Interviewer: The target is an SCP2 domain-containing protein from Vallitalea: MVWIKKIIIWFIAKIIGRGLQATVRMDYNAREEIIKWKDGYTIIIDTYKNGPKICFVKQGNSLLKKKYQDDMKTDIRIIFKYTNIVYEIFTGQIGLDKAYAQNRMIVKGDIFQTLKIVRMFYICECYLFPKFIWKKIITEKPILTSNTFNIYMGTIFGLK

The starting minibinder is: SSQYEKMRRMFLKMKSETKSKDPRLLKLGRRAERLIREVEEAGYQDKAALFRLNFTVTDYQQQVERLQ

Co-folded model of the target and the binder:
Amino acid sequence: MVWIKKIIIWFIAKIIGRGLQATVRMDYNAREEIIKWKDGYTIIIDTYKNGPKICFVKQGNSLLKKKYQDDMKTDIRIIFKYTNIVYEIFTGQIGLDKAYAQNRMIVKGDIFQTLKIVRMFYICECYLFPKFIWKKIITEKPILTSNTFNIYMGTIFGLK
Amino acid sequence: SSQYEKMRRMFLKMKSETKSKDPRLLKLGRRAERLIREVEEAGYQDKAALFRLNFTVTDYQQQVERLQ
């Protein structure tokens, strides 16, 4: 049972990684969250030991994926401590506010910039997943300025 | 905490300076006010309410900017 959750986690992490890139490129509100970051600004979405790690570097108006390296420069690191919390968040069972309050989500870095990442994540979820996944997590649906088909195509075919 | 006070002051300043009757802005404002009360009544121990307050205030700021 735990191994099935890890397979689902790895699959969804790949989708979210590609989806965030597509969302930032195509959704005006998501792009506005990062436009003022300096080039080279680095964020890591980290998980349990040996779990998926999603690393982005801001370049121009885009988030570029970067391979995780120990001791890499990071400006923001968001850590989901356990397999179960990653699974619960990815499947829409718990919100980031509760995960944070339960000390299951740890933030290293600027809280205001972290909230921008949270908003980008919620925008991406509203594009990529059916409402029953995110409606328990997202109290106020964000304004979507692109369309689901474009985001799906960008996620499936991958954006640089 | 000092981060909370900065967020609260920022919100109250934006609210006092904004004259819009935009329904989304008014809704976000009322939610922020409710969350401020929740946070203060919990003696700042409700970290989920703090997170939601911070998120709501940044949404309010974004909406203010969008209306200008």
């Amino acid at each position: 049972m735990v191994w099935i959750k890890k397979i689902i986690i790895w699959f969804i992490a790949k989708i979210i990684g590609r989806g965030l890139q597509a969302t930032v490129r195509m959704d005006y509100n998501a792009r506005e969250e990062i436009i003022k970051w300096k080039d080279g600004y680095t964020i890591i979405i980290d998980t349990y030991k040996n779990g998926p790690k999603i690393c982005f570097v801001k370049q121009g108006n885009s988030l570029l994926k970067k391979k995780y390296q120990d001791d890499m420069k990071t400006d923001i690191r968001i850590i989901f401590k356990y397999t179960n919390i990653v699974y619960e968040i990815f499947t829409g069972q718990i919100g980031l506010d509760k995960a944070y309050a339960q000390n299951r989500m740890i933030v290293k870095g600027d809280i205001f910039q972290t909230l921008k990442i949270v908003r980008m994540f919620y925008i991406c979820e509203c594009y990529l997943f059916p409402k029953f996944i995110w409606k328990k997590i997202i109290t106020e649906k964000p304004i979507l300025t692109s369309n689901t088909f474009n985001i799906y195509m960008g996620t499936i075919f991958g954006l640089k | 905490s000092s981060q909370y006070e900065k967020m609260r002051r920022m919100f109250l300043k934006m609210k006092s300076e904004t004259k819009s009757k935009d329904p989304r802005l008014l809704k976000l404002g009322r939610r922020a006010e409710r969350l401020i009360r929740e946070v203060e009544e919990a003696g700042y121990q409700d970290k989920a309410a703090l997170f939601r307050l911070n998120f709501t205030v940044t949404d309010y700021q974004q909406q203010v900017e969008r209306l200008q």

Designer: Every structure and binding outcome here is predicted, not measured.

Interviewer: Does A48G, written here as A48->G, together with R52->T make a stronger binder, a weaker one, or no change?

Designer: A weaker one, by prediction. On the binder's third helix, A48 and R52 both rest against target D97, and R52 forms a salt bridge with it. The variant has no reliable placement on the target. Threonine lacks the charge and glycine tends to loosen helices, so either could be responsible.

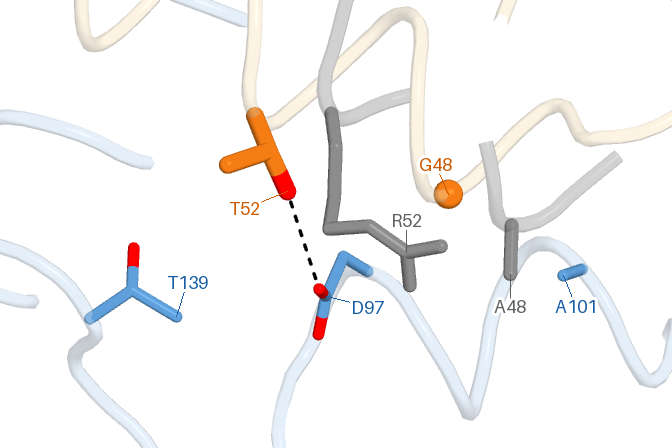
A48->G and R52->T near target D97, A101 and T139, with old side chains gray, new ones orange and target residues blue. In every panel, a dashed line is a polar contact in that particular model; the text counts only contacts that most of the models share.

Interviewer: Characterise the binding outcome of M7->L with A48->H.

Designer: Predicted binding is impaired. M7, on the binder's first helix, touches target F112, while A48 sits against target D97. Histidine may crowd a spot that suits alanine, but the bound arrangement is uncertain and the leucine could matter too.

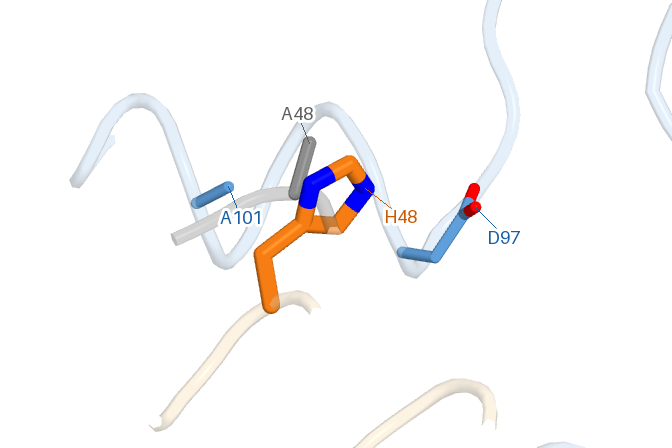
A48->H beside target D97 and A101.

Interviewer: How does F51->A stack up against the current lead, still the starting design?

Designer: Behind it in predicted binding. F51 reaches from the third helix into a largely hydrophobic pocket formed by target L96, D97, Y100, L115 and V118. Alanine probably leaves that space empty, and no convincing complex emerges.

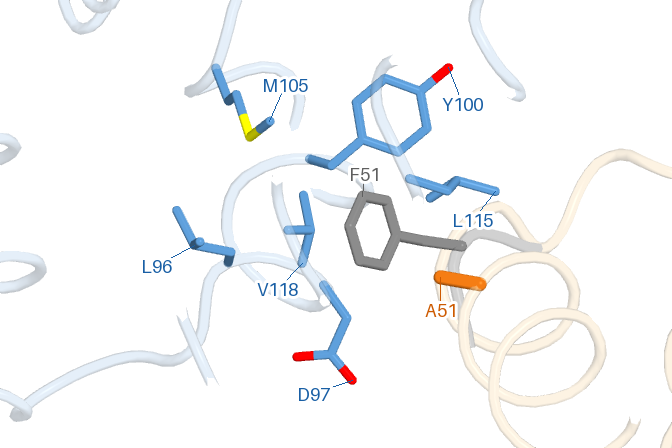
F51->A among target L96, D97, Y100, M105, L115 and V118.

Interviewer: Does F51->V damage binding?

Designer: It doesn't; modelled binding is about the same. Valine keeps target D97, Y100 and L115 but misses L96 and V118. Elsewhere, binder Q62 gains a hydrogen bond to target R119, while binder M7, R24 and A48 lose their packing against target F112, I143 and D97. The current lead keeps F51.

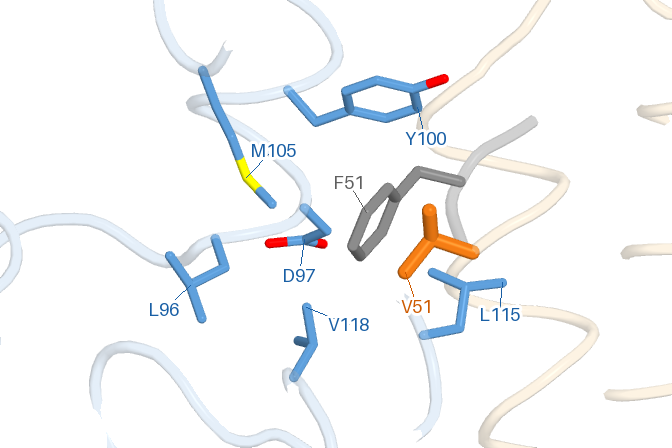
F51->V among target L96, D97, Y100, M105, L115 and V118.

Interviewer: Sort F51->Y with T58->E: stronger, weaker or no change?

Designer: Weaker, as computed, with no dependable binding geometry. Tyrosine adds a hydroxyl to the ring that occupies the pocket, and glutamate replaces a third-helix threonine that hydrogen-bonds to target R119. Burying either polar group could be costly, but their effects can't be separated.

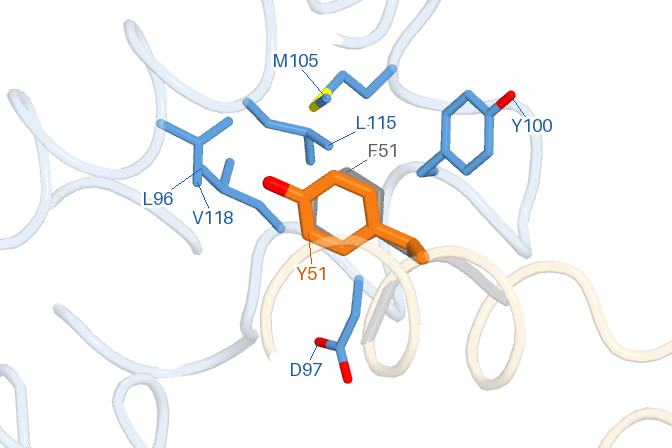
F51->Y laid onto the earlier design's pose, among target L96, D97, Y100, M105, L115 and V118.

Interviewer: What is the binding outcome of F51->I?

Designer: Essentially unchanged in the prediction, so F51 stays. Like valine, isoleucine reaches target D97, Y100 and L115 but not L96 or V118. The same shifts appear elsewhere, and binder Q3 also meets target F112. A smaller, branched hydrophobe seems adequate here.

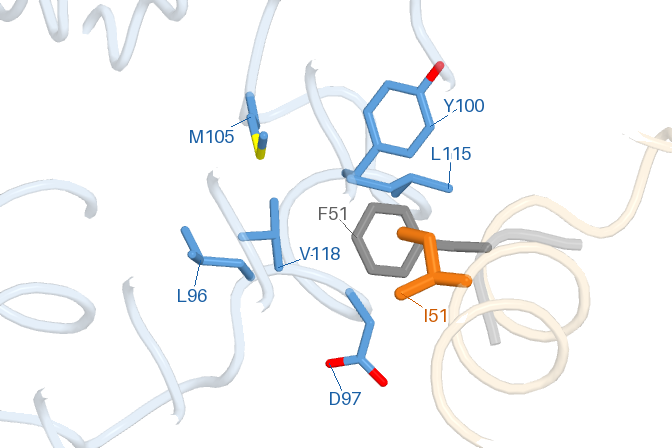
F51->I among target L96, D97, Y100, M105, L115 and V118.

Interviewer: Where does K27->Y with Q62->Y stand against the current lead?

Designer: Behind it on computed binding. K27, on the binder's second helix, makes a salt bridge with target E140, and Q62, on the third, hydrogen-bonds to target E33. Bulky, neutral tyrosines may suit those acidic partners less well, though the variant's position is too uncertain to show how.

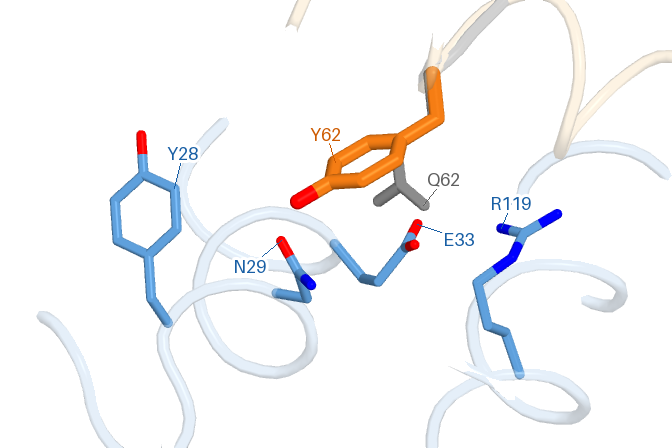
Q62->Y laid onto the earlier design's pose, near target Y28, N29, E33 and R119.

Interviewer: Assess whether F51->L damages binding.

Designer: It does; predicted binding suffers, and phenylalanine's pocket contacts give way to an unsettled complex. Lost bulk alone can't explain that, since valine and isoleucine are tolerated. Their branching next to the backbone may fit better than leucine's, but the contacts don't establish it.

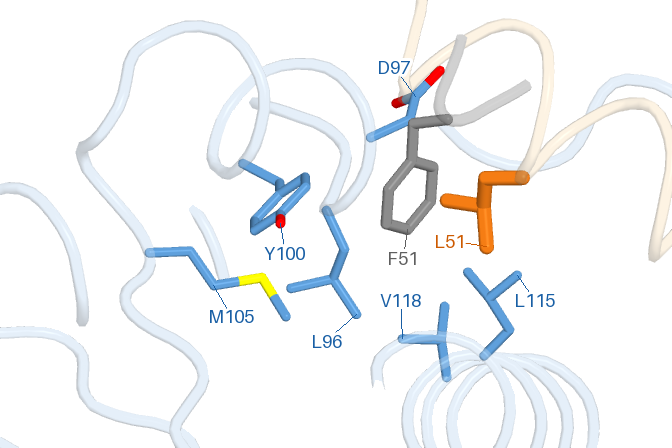
F51->L among target L96, D97, Y100, M105, L115 and V118.

Interviewer: Is K6->R with M7->G stronger, weaker or no different?

Designer: Far stronger, by prediction, and it becomes the current lead. On the first helix, K6 has no lasting partner, whereas R6 forms a salt bridge with target D110 and lies against F112. G7 only grazes that ring, which M7 contacts. Binder M10 and N54 now meet it too, with N54 leaving target L115, and binder E65 pairs with target K36. Removing methionine may let its neighbours close around the ring, but neither mutation can take sole credit.

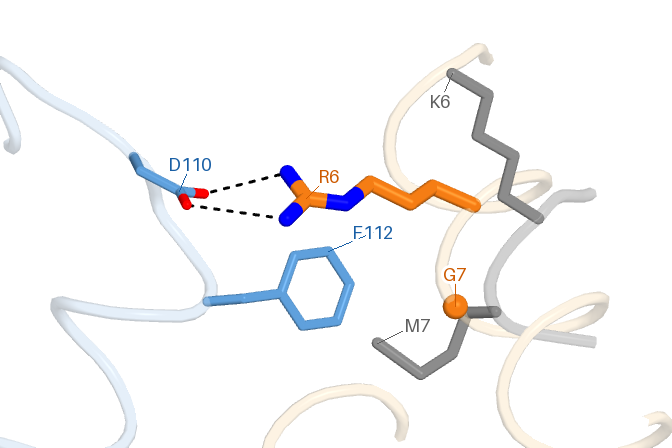
K6->R and M7->G beside target D110 and F112.

Interviewer: Characterise binding for A48->M with T56->L.

Designer: Severely impaired, as modelled. Methionine keeps alanine's contact with target D97 and adds K98, and binder K47 gains a hydrogen bond to target N103. Position 56, also on the third helix, has no persistent target contact before or after. The contacts don't explain this drop.

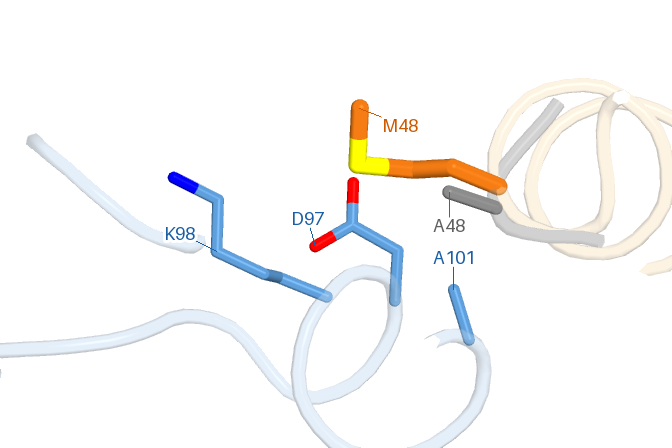
A48->M beside target D97, K98 and A101.

Interviewer: How does R6->Q with D59->P compare with the current lead?

Designer: Far behind in predicted binding, with no trustworthy placement. The mutations remove the charges that link binder R6 to target D110 and binder D59 to target R119. Proline, which lacks a backbone hydrogen-bond donor, may also distort the third helix.

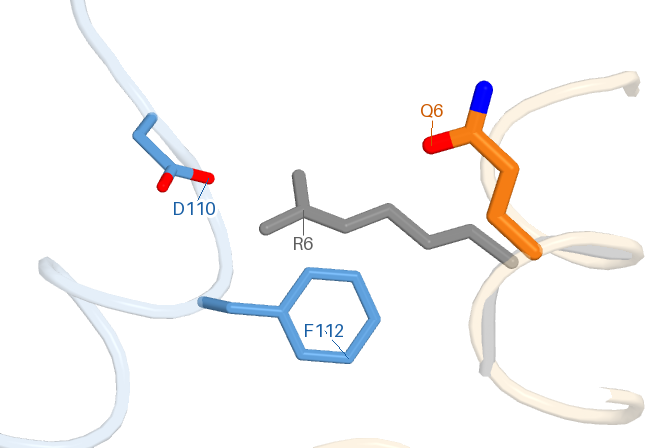
R6->Q laid onto the earlier design's pose, beside target D110 and F112.

Interviewer: Does Q3->N harm binding?

Designer: It doesn't; binding is expected to hold steady. Near the start of the first helix, either amide side chain touches target I111, so the shorter reach seems sufficient. With no clear gain, Q3 stays.

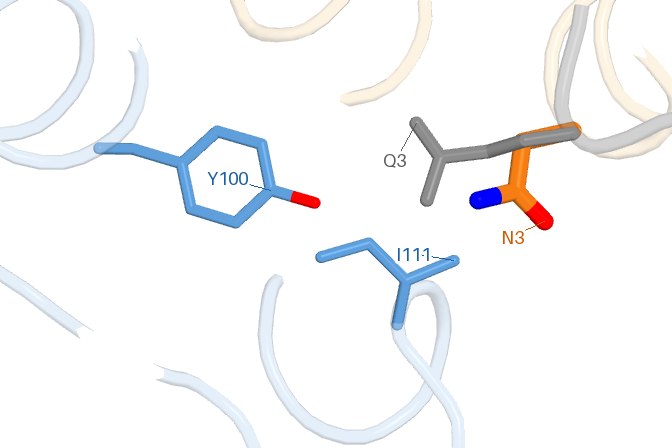
Q3->N near target Y100 and I111.

Interviewer: Which bin takes R31->Y with T58->D: stronger, weaker or no change?

Designer: Much weaker, as computed. On the second helix, R31's salt bridge to target E140 gives way to a tyrosine that just brushes T139. Binder T58 touches target L115 and hydrogen-bonds to R119; aspartate instead pairs with target K116 and R119 but sits near the negative E33. Despite some gains elsewhere, binder M10, F51 and E65 lose their contacts with target F112, V118 and K36. Those losses and the repulsion plausibly outweigh the new bridges.

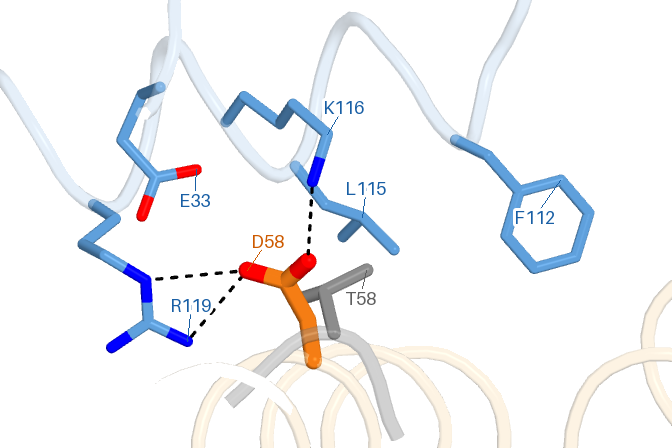
T58->D among target E33, F112, L115, K116 and R119.

Interviewer: How would you describe binding with F51->W and Q62->A?

Designer: Improved in the prediction, and both mutations carry forward. Tryptophan keeps phenylalanine's partners and also reaches target M105 and I111. Alanine gives up glutamine's hydrogen bonds to target E33 and the N29 backbone, resting against R119 instead. Binder R24 gains a hydrogen bond to the backbone of target K141, binder T58 and R66 meet target K116 and I143, and binder F55 loses a backbone hydrogen bond to target R119. A fuller pocket is a plausible reason, though alanine may contribute.

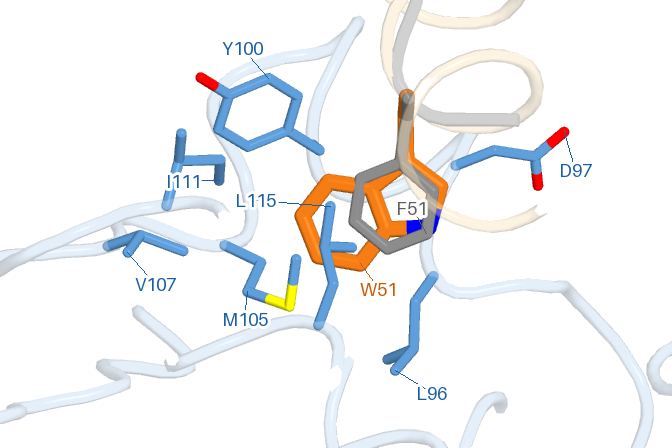
F51->W among target L96, D97, Y100, M105, V107, I111 and L115.

Interviewer: How does F55->L stack up against this current lead?

Designer: Roughly level on modelled binding. F55, a helical turn from W51, lies against target L115, V118, R119 and Y122. Leucine keeps only L115 and R119, which suggests the full ring is dispensable here. The current lead retains F55.

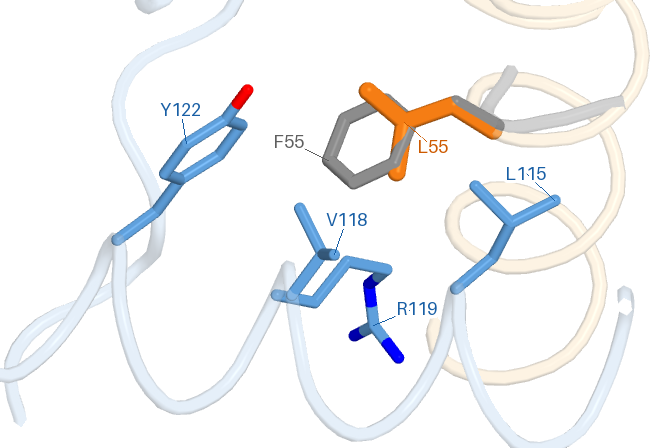
F55->L beside target L115, V118, R119 and Y122.

Interviewer: Assess whether G7->V with R31->K damages binding.

Designer: It does; predicted binding suffers badly. V7 loses glycine's faint touch on target F112, and binder R6 and N54 leave that ring, although binder T58 reaches it and N54 shifts to target L115. K31 hydrogen-bonds to target T139 in place of arginine's salt bridge to E140. Disturbed packing, the lost bridge or both could be the cause.

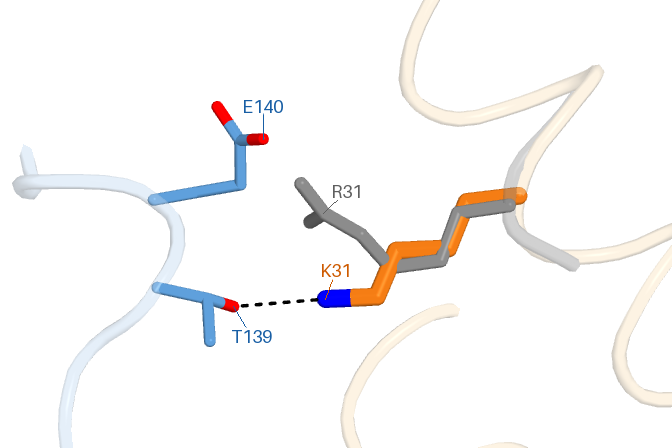
R31->K near target T139 and E140.

Interviewer: Sort R52->I with A62->R: stronger, weaker or unchanged?

Designer: Far weaker, by prediction, and without a well-defined complex. Isoleucine can't replace binder R52's salt bridge to target D97. At position 62, a long positive side chain replaces an alanine lying against target R119, which could bring both crowding and repulsion.

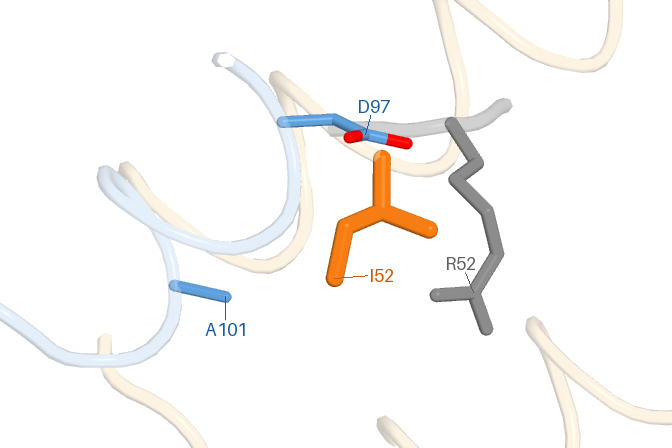
R52->I beside target D97 and A101.

Interviewer: Characterise the outcome of T58->V.

Designer: Computed binding improves, and V58 joins the current lead. Threonine here rests against target K116; valine keeps that contact and adds L115. The shapes are nearly alike, with a methyl replacing a hydroxyl, so the gain probably comes from a better match to the leucine and the lysine's hydrocarbon stem.

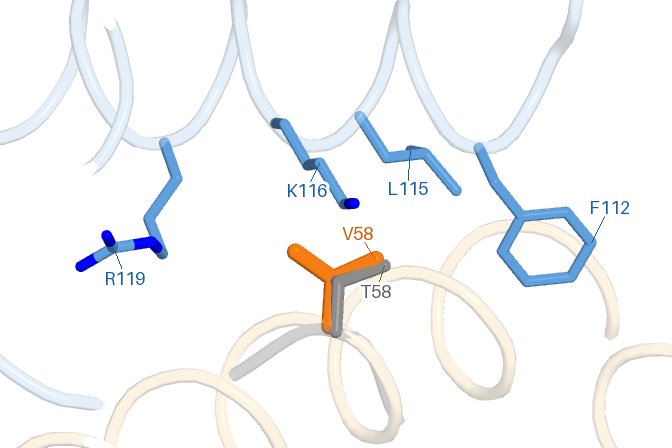
T58->V among target F112, L115, K116 and R119.

Interviewer: Where does Q3->W with K47->V stand against the current lead?

Designer: Behind it in predicted binding. W3 keeps glutamine's contact with target I111 and adds Y100, while V47, on the third helix, touches target Y100 and A101 just as lysine does. Binder W51, however, loses target I111. The tryptophans may compete for space, though losing the lysine could also matter.

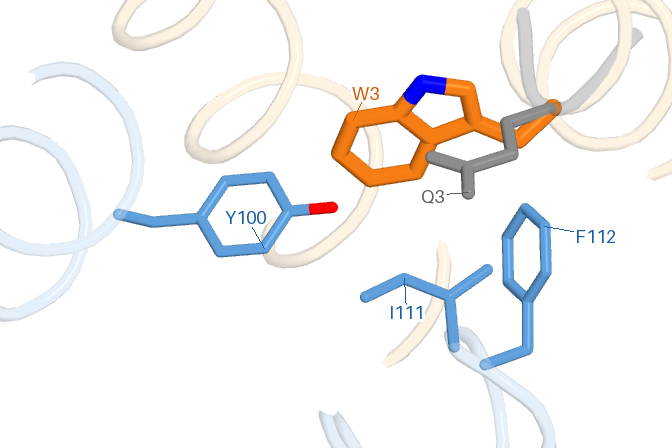
Q3->W near target Y100, I111 and F112.

Interviewer: Which design is best overall?

Designer: The one carrying K6->R, M7->G, F51->W, T58->V and Q62->A. It is predicted to bind far better than the start, with a confidently modelled interface: SSQYERGRRMFLKMKSETKSKDPRLLKLGRRAERLIREVEEAGYQDKAALWRLNFTVVDYQAQVERLQ

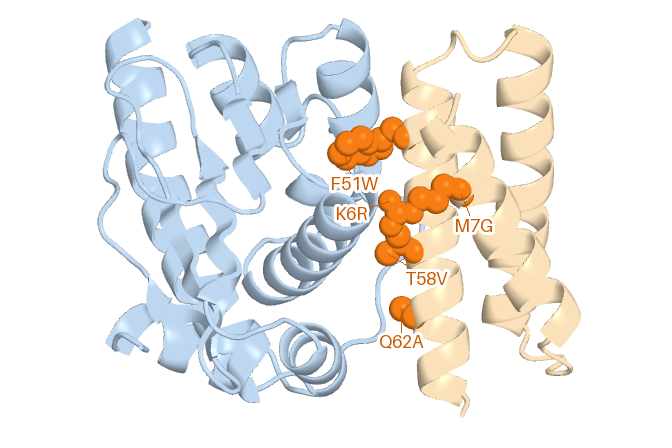
The final complex, with the target pale blue, the binder pale orange and side chains that differ from the start as orange spheres.

Interviewer: What does this target want from a binder?

Designer: The predictions favor a hydrophobic face on the third helix: W51 in the pocket around target L96, Y100 and M105, phenylalanine or leucine at 55, and V58 against target L115 and K116. Only V58 shows its benefit alone, since W51 arrives with a small alanine at 62. On the first helix, they favor R6 together with G7, where the arginine pairs with target D110 and binder R6, M10 and N54 gather around target F112. They also favor keeping positive charge opposite the target's acids, with binder R52 at target D97 and binder R24, K27 and R31 at target E140.

They disfavor alanine or leucine at binder position 51. The other warnings come from paired mutations and so are less certain: avoid removing those salt bridges, replacing A48, putting valine at 7 or an acid at 58, placing proline in the third helix, or adding bulk at 3 or 62.